Mutations in a minibinder against a bacterial DUF1667 domain-containing protein

The target is a bacterial DUF1667 domain-containing protein: MNRKLICIVCPKGCEISVEYNEATKEIIKMTGQACRRGEEYARAECISPTRMLTTTVRIKGGGLLPVRTDKPVPRGLMFECMKAINRAEAPRDAKVGDVIIPNILGTGSDIIATANA

The starting design is a 91-residue minibinder: DHSKRRVAIIVARIYAAIARKSKKSGKEIARIALRLARKELGPKYAREIRKLERAVEGNLGNALDELAEQVIEDDDEELVVYFFLNILENQ

This is the structural model for those sequences.
């Protein structure tokens, strides 16, 4: 698998080329990185992808409240995030932007309401 | 629950297929996907389909729009499965 990407860690914007095995998570070759932070960024984008999660949480007393993460979370944690959200409950007076679950699973991302309850 | 997972997978597949080829709202896509999934799954799963239909008619329009955008941008059908599965597990 070959991928080119722009490093966003600093203003230089290095163009990094990566050859990797998607199945084994092995980096075969990487060129264009100027620093260790750029190398780590490119590795994560290729073999440790992250995604925004859009889902629902139950409201105290009934109903469902749409929620999302405020930052991308590791794709490999989506099922565990879903389970944690399924065990949570939003207050009946939740408002858009309210944090329903802070720092879900230690990811640094909050689960926030995207509508009023 | 294997029944909830099967329903979520079928609905998500149809949802994603429609989202990729139409400019309809996420709620409208969901209504169509549920109608087609009901036909495909048959009466054994009617209860699960009804639960999803009721939820879609609630205040999920913005979330469904965002979900449709995500499946187009990321081509990640699994996130659509999780969306519908979470609804079934919370009712």
């Amino acid at each position: 698998m070959n991928r080119k990407l722009i490093c966003i860690v600093c203003p230089k914007g290095c163009e990094i080329s990566v050859e990797y095995n998607e199945a084994t998570k092995e980096i075969i070759k990487m060129t264009g990185q100027a620093c260790r932070r750029g190398e780590e960024y490119a590795r994560a984008e290729c073999i440790s992808p992250t995604r925004m999660l859009t889902t629902t949480v139950r409201i105290k007393g009934g109903g469902l409240l749409p929620v999302r993460t405020d930052k991308p979370v590791p794709r490999g944690l989506m099922f565990e995030c879903m389970k944690a959200i399924n065990r949570a409950e939003a207050p009946r007076d939740a408002k858009v932007g309210d944090v329903i679950i802070p720092n879900i699973l230690g990811t640094g991302s909050d689960i926030i309401a995207t509508a009023n309850a | 629950d294997h029944s909830k997972r099967r329903v979520a997978i079928i609905v998500a597949r149809i949802y994603a297929a429609i989202a990729r080829k139409s400019k309809k709202s996420g709620k409208e896509i969901a209504r169509i996907a549920l109608r087609l999934a009901r036909k495909e799954l048959g009466p054994k799963y009617a209860r699960e389909i009804r639960k999803l239909e009721r939820a879609v008619e609630g205040n999920l329009g913005n979330a469904l729009d965002e979900l449709a955008e995500q499946v187009i941008e990321d081509d990640d059908e699994e996130l659509v499965v999780y969306f519908f599965l979470n609804i079934l597990e919370n009712q």

The site includes target strand residues Thr54 to Thr56, Leu64 and Pro66, a hydrophobic helical patch of Met78, Phe79 and Met82, and the basic residues Arg51 and Arg75. The starting binder meets it mainly through helices 4 and 5 and their adjoining loops. All structures and binding outcomes here are computed, and none has been measured. Each design is made from the running best, initially the starting design, and mutations carry forward only where stated.

Design 1. Binder aspartate 76 changes to tyrosine and tyrosine 82 to tryptophan. The loop aspartate forms salt bridges with target Arg51 and Arg75, while the helix 5 tyrosine covers the hydrophobic patch. Modelled with the target, the variant seemingly binds about as well. The new tyrosine hydrogen-bonds to target Arg51 and the tryptophan covers the same patch, so both may be adequate substitutes.

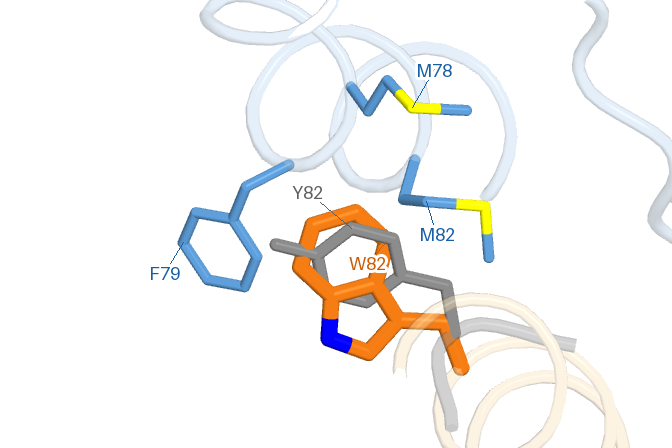
Tyrosine 82 (gray) to tryptophan (orange), with target Met78, Phe79 and Met82 in blue. Each close-up shows one of several predicted models, with close polar atoms joined by dashes; the discussion ignores those that don't recur across predictions.

Design 2. The binder's terminal glutamine 91, which rests against target Leu64, changes to glutamate. Relative to the running best, the predicted interaction is about as strong. Glutamate makes no lasting contact, but binder Asn90 now touches target Leu64, possibly compensating.

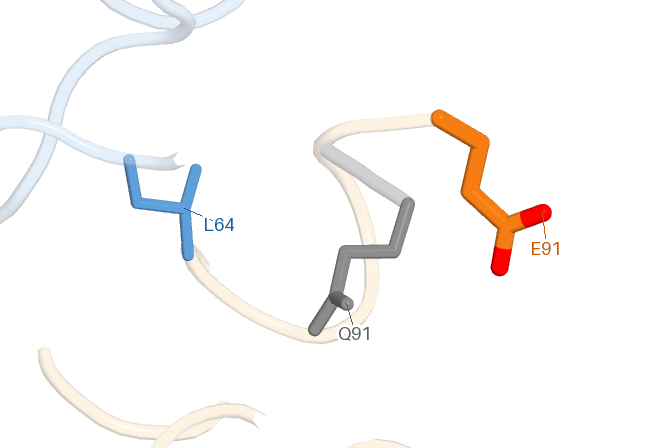
Glutamine 91 to glutamate, with target Leu64.

Design 3. Binder isoleucine 87, which contacts target Leu64 from helix 5, changes to leucine. The mutation seems neutral for predicted binding. Leucine lies against target Thr56 instead, apparently trading one packing contact for a comparable one.

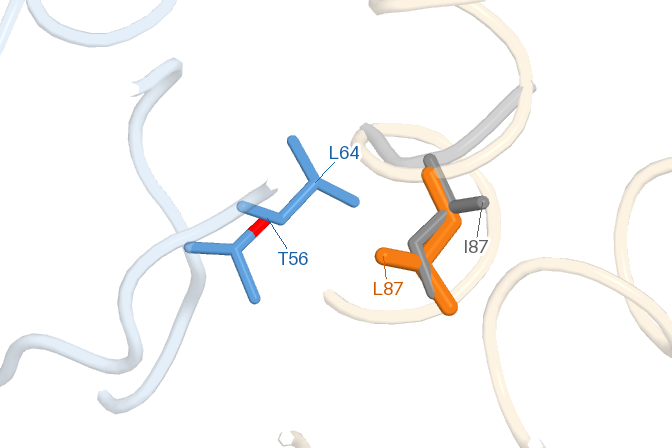
Isoleucine 87 to leucine, with target Thr56 and Leu64 and the old binder overlaid on the new pose.

Design 4. Binder asparagine 90, in helix 5, changes to glutamine. The asparagine touches and hydrogen-bonds to target Asn86. Predicted binding is greatly improved, and this design becomes the running best. Glutamine keeps that bond, adds others to the backbone and side chain of target Thr56, and fits against Val57, Arg58 and Leu64. The binder backbone at 89 and 90 also bonds to target Arg58, and binder Glu66 pairs with target Arg68. The extra methylene probably lets the amide reach the strand.

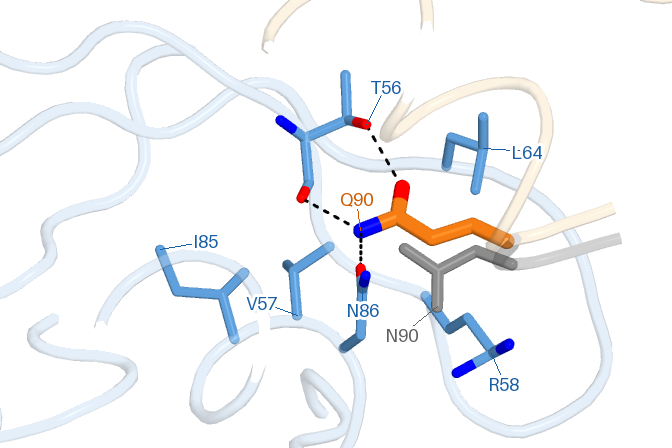
Asparagine 90 to glutamine, with target Thr56, Val57, Arg58, Leu64 and Asn86.

Design 5. Binder leucine 60 changes to tyrosine and glutamate 66 to isoleucine. The loop leucine contacts target Thr56 and Pro66, and the helix 4 glutamate forms a salt bridge with Arg68. The modelled variant appears to be a far weaker binder. It cannot be placed reliably on the target, so contacts do not show which mutation is responsible.

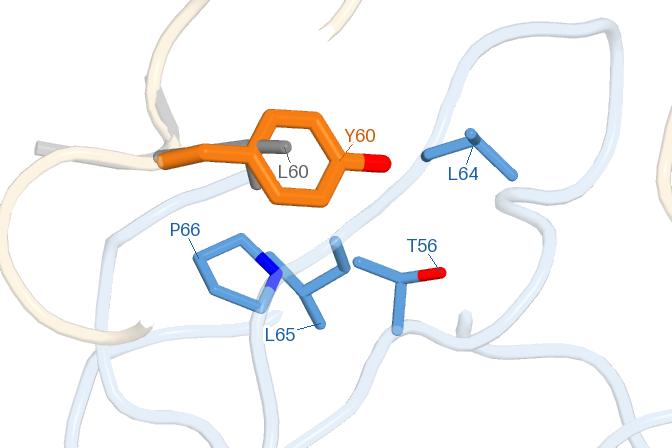
Leucine 60 to tyrosine, with target Thr56, Leu64, Leu65 and Pro66.

Design 6. Binder lysine 23 changes to glycine and glutamine 90 to asparagine. The loop lysine has no stable target contact, while the glutamine links target Thr56 and Asn86. Relative to the running best, the pair makes the predicted interaction far weaker. Asparagine still bonds to target Asn86 but loses Thr56. Its shorter reach is a likely cause, although the glycine may contribute.

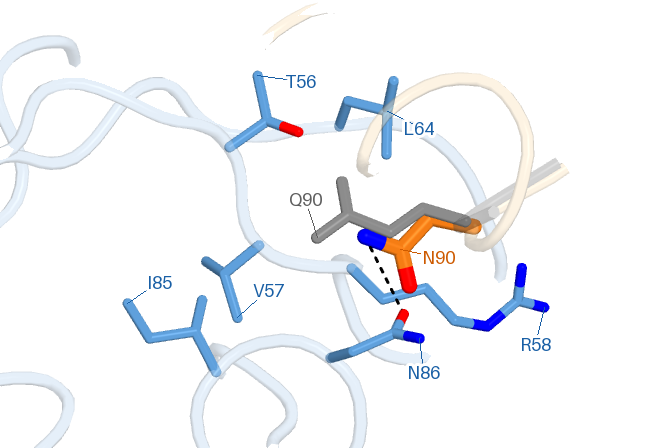
Glutamine 90 to asparagine, with target Thr56, Arg58, Leu64 and Asn86.

Design 7. Binder glycine 58, a loop residue without a persistent target contact, changes to asparagine. The mutation seems to leave computed binding about the same. Asparagine also finds no regular partner, which probably explains the tolerance.

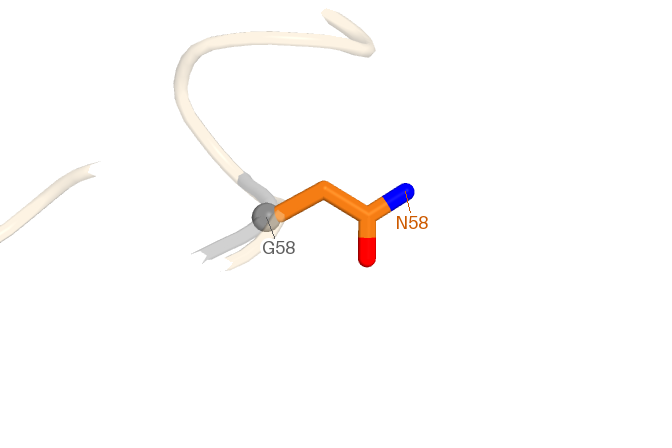
Glycine 58 to asparagine, with no target residue near enough to draw.

Design 8. Binder aspartate 76, paired with target Arg51 and Arg75, changes to asparagine. Predicted binding is impaired. The neutral amide loses both salt bridges and only grazes target Arg51, which also loses contact with binder Asp74 and Leu79. Since uncharged tyrosine is tolerated in design 1, a firm hold on that arginine may matter more than charge itself.

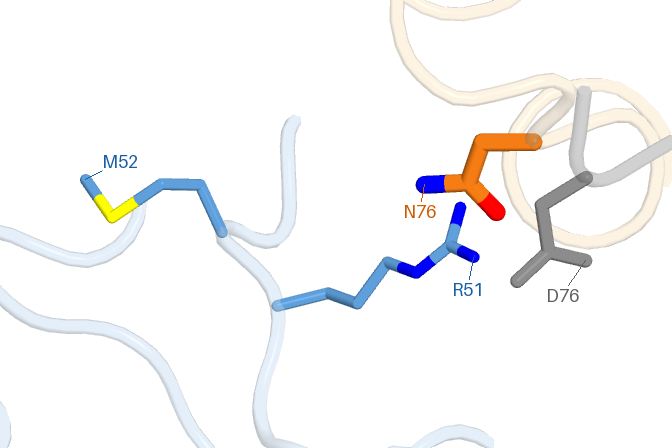
Aspartate 76 to asparagine, with target Arg51 and Met52 and the old binder overlaid on the new pose.

Design 9. Binder asparagine 59 changes to arginine and asparagine 86 to histidine. The first bonds from a loop to the backbone of target Asn116; the second bonds from helix 5 to target Thr55, Asn86 and the Thr56 backbone. In the modelled complex, the variant seemingly binds more weakly. Arginine bonds to the target Leu64 backbone instead, and histidine keeps only the Thr55 hydrogen bond. Binder Gln90 also loses its bond to target Asn86, suggesting a disturbed polar network, though neither mutation is isolated.

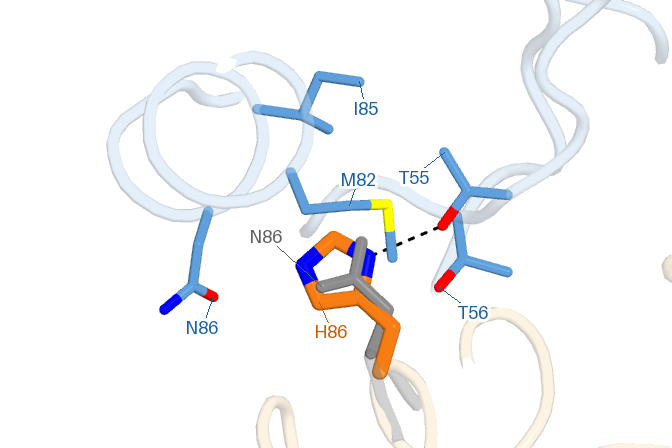
Binder asparagine 86 to histidine, with target Thr55, Thr56, Met82, Ile85 and Asn86.

Design 10. Binder aspartate 76 changes to tyrosine and phenylalanine 83 to isoleucine. The aspartate pairs with target Arg51 and Arg75, and the helix 5 phenylalanine lies over Thr54 and Thr55. The computed interaction is far weaker than that of the running best. No dependable pose emerges. Because the tyrosine is tolerated in design 1, loss of the broad ring at 83 is the likelier, though unproven, cause.

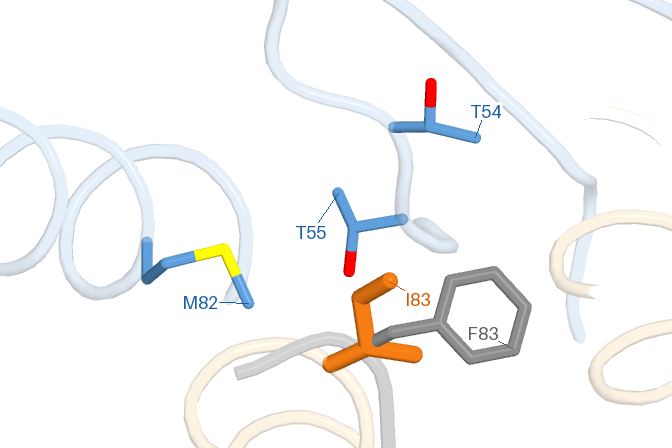
Phenylalanine 83 to isoleucine, with target Thr54, Thr55 and Met82.

Design 11. Binder leucine 60 changes to asparagine and isoleucine 87 to lysine. The leucine touches target Thr56 and Pro66, and the isoleucine touches Leu64. The pair seems to hurt predicted binding severely. The binder's placement is uncertain, but polar side chains plausibly suit this largely nonpolar surface poorly.

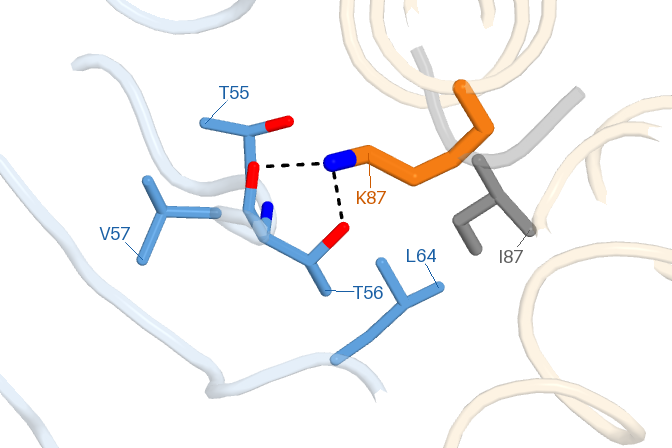
Isoleucine 87 to lysine, with target Thr55, Thr56, Val57 and Leu64.

Design 12. Binder leucine 60, against target Thr56 and Pro66, changes to isoleucine. Predicted binding is improved, and the mutation joins Gln90 in the running best. Isoleucine keeps only the Thr56 contact, but binder Asn62 now bonds to the target Thr114 backbone and binder Ala63 meets target Pro66. The branch nearer the backbone may reseat helix 4 favorably, despite loss of the salt bridge to target Arg68.

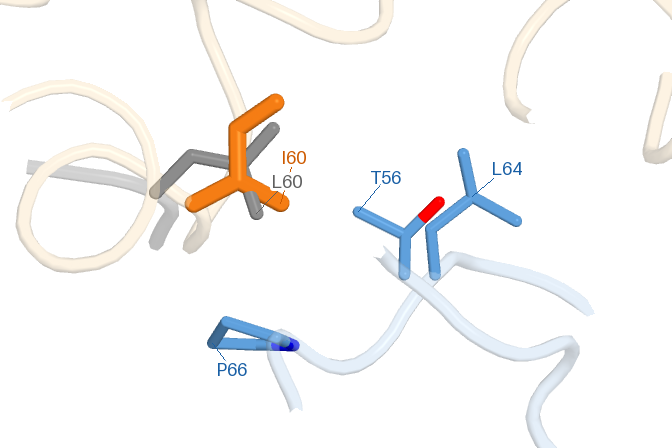
Leucine 60 to isoleucine, with target Thr56, Leu64 and Pro66.

Design 13. Binder leucine 79 changes to asparagine and glutamine 90 to methionine. The helix 5 leucine contacts target Arg51 and Met78, and the glutamine bonds to target Thr56 and Asn86. Modelled with the target, the variant is seemingly a far weaker binder. The pose changes, taking methionine to target Met78 and Met82 and leaving asparagine without a stable partner. Losing the amide at 90 may help release the helix from the strand.

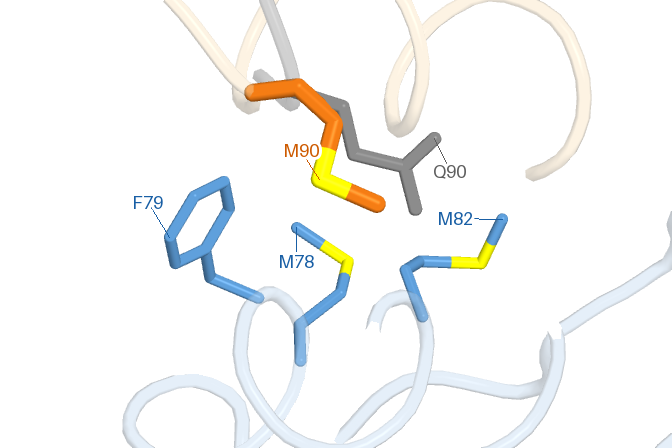
Glutamine 90 to methionine, with target Met78, Phe79 and Met82 and the old binder overlaid on the new pose.

Design 14. Binder glutamine 90, bridging target Thr56 and Asn86, changes to methionine alone. Relative to the running best, this makes the predicted interaction weaker. Methionine fits against target Val57, Arg58, Leu64 and Asn86 without hydrogen bonds, suggesting that length and packing cannot replace the amide.

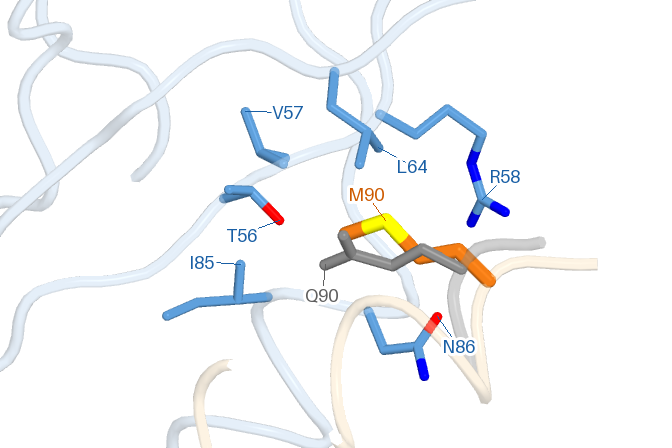
Glutamine 90 to methionine, with target Thr56 to Arg58, Leu64 and Asn86 and the old binder overlaid on the new pose.

Design 15. Binder glutamate 66 changes to tryptophan and glutamine 91 to leucine. The glutamate now hydrogen-bonds to target Thr54, and the glutamine touches Leu64. The pair seems neutral for computed binding. Tryptophan only brushes target Thr54 and leucine retains the Leu64 contact, so neither original side chain appears essential here.

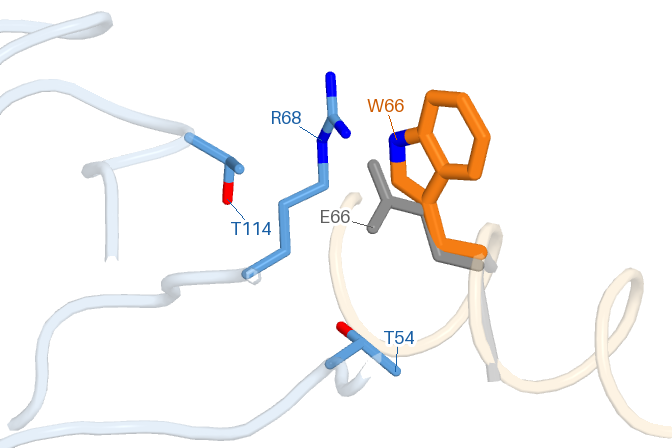
Glutamate 66 to tryptophan, with target Thr54, Arg68 and Thr114.

Design 16. Binder glycine 58 and leucine 79 both change to asparagine. The glycine has no lasting contact, while the leucine rests on target Arg51 and Met78. Predicted binding is roughly preserved. Binder Asn58 skims target Gly63 and Leu64, and binder Asn79 meets target Leu53 and bonds to the Thr54 backbone. That gain may be offset by losses elsewhere, including the bond from binder Asn59 to target Asn116.

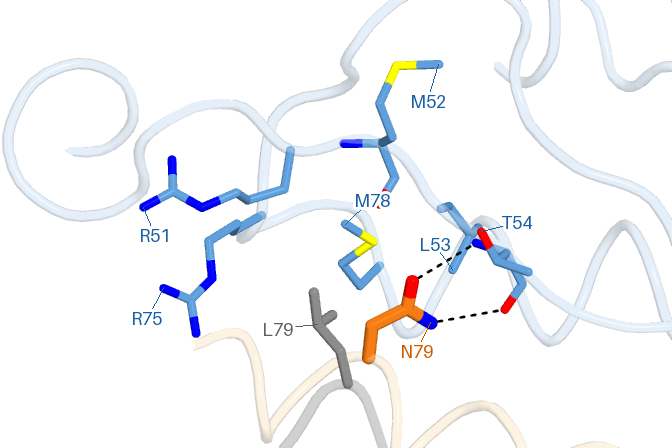
Leucine 79 to asparagine, with target Arg51, Leu53, Thr54 and Met78.

Design 17. Binder glutamine 90, which engages target Thr56 to Arg58, Leu64 and Asn86, changes to asparagine alone. The modelled variant appears to bind more weakly. Asparagine retains only the bond to target Asn86, supporting the inference that this amide needs glutamine's reach.

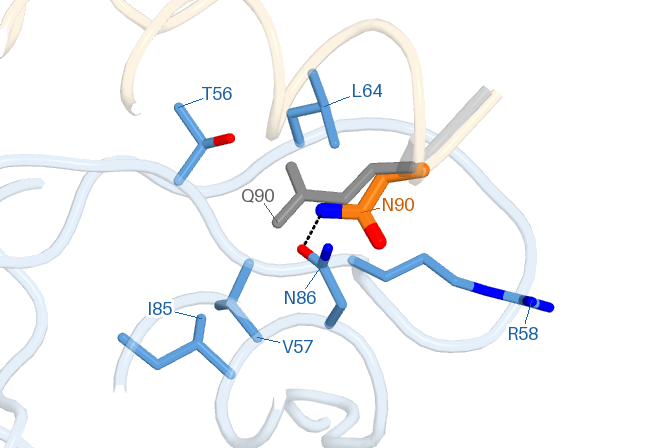
Glutamine 90 to asparagine, with target Thr56, Val57, Arg58, Leu64 and Asn86.

Design 18. Binder glutamine 70 changes to lysine and leucine 79 to asparagine. The helix 4 glutamine bonds to the target Met52 backbone, and the leucine touches target Arg51 and Met78. The pair makes the predicted interaction stronger, and both mutations enter the running best. Lysine keeps the Met52 bond, while asparagine sits against target Leu53, Thr54 and Met78 and bonds to the Thr54 backbone. That bond may help, but it brings no net gain in design 16, so neither mutation earns sole credit.

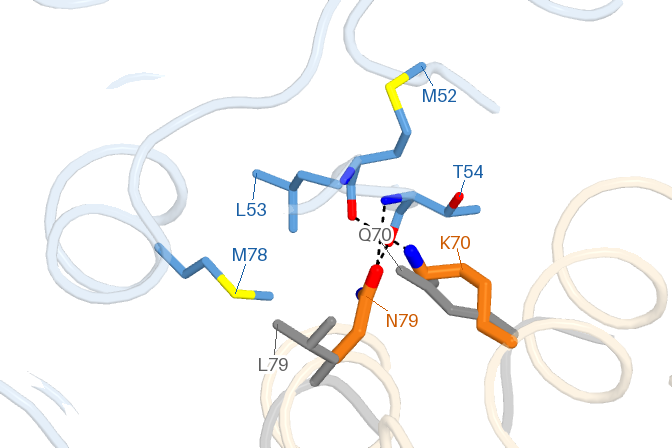
Leucine 79 to asparagine and glutamine 70 to lysine, with target Met52, Leu53, Thr54 and Met78 and the old binder overlaid on the new pose.

Design 19. Binder arginine 6 changes to threonine and alanine 63 to glutamine. The helix 1 arginine rests on target Pro11, and the helix 4 alanine lightly contacts target Thr54, Thr55 and Pro66. The pair seems to hurt predicted binding greatly. The model yields no trustworthy arrangement, leaving crowding at 63 and lost packing at 6 as untested explanations.

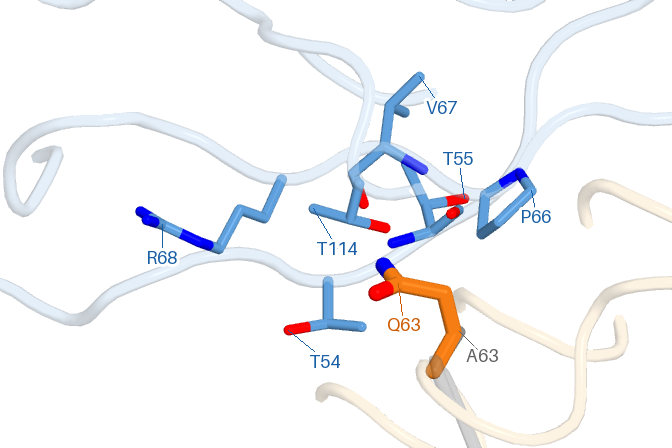
Alanine 63 to glutamine, with target Thr54, Thr55, Pro66 and Arg68 and the variant overlaid on the earlier design's pose.

The best design overall is design 18: DHSKRRVAIIVARIYAAIARKSKKSGKEIARIALRLARKELGPKYAREIRKLERAVEGNIGNALDELAEKVIEDDDEENVVYFFLNILEQQ

It carries leucine 60 to isoleucine, glutamine 70 to lysine, leucine 79 to asparagine and asparagine 90 to glutamine, and is predicted to bind far better than the starting design, with a confidently modelled interface.

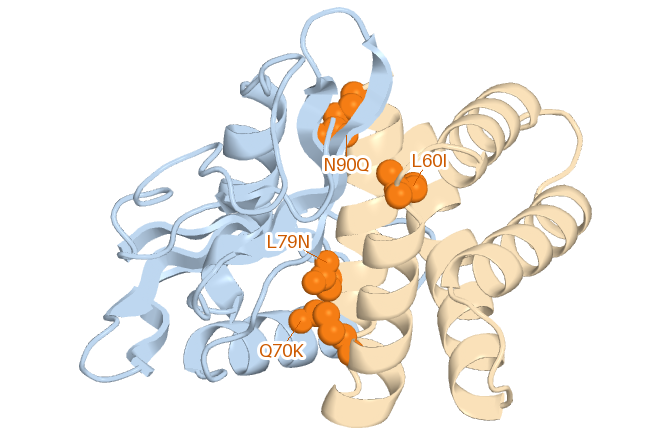
The final complex, with the target pale blue, the binder pale orange and side chains that differ from the start as orange spheres.

The predictions favor a binder whose helix 5 hydrogen-bonds along the target strand from Thr54 to Arg58. The clearest preference is glutamine at binder position 90, long and polar enough to link target Thr56 and Asn86. Binder Asn86 supports this network, Asn79 is favored together with Lys70, and isoleucine is preferred to leucine at 60. Position 76 appears to need a side chain that holds target Arg51, as aspartate does.

Nonpolar contacts surround these bonds in the final model: binder Tyr82 covers the methionine-rich patch, Phe83 lies on the strand, Ile87 meets target Leu64, and helix 1 rests against target Ile8 and Pro11. Binder positions 58 and 91 tolerate the changes tried. The predictions disfavor asparagine or methionine at 90 and asparagine at 76. On evidence from paired mutations only, they also disfavor binder Tyr60 with Ile66, Asn60 with Lys87, Arg59 with His86, Tyr76 with Ile83, and Thr6 with Gln63.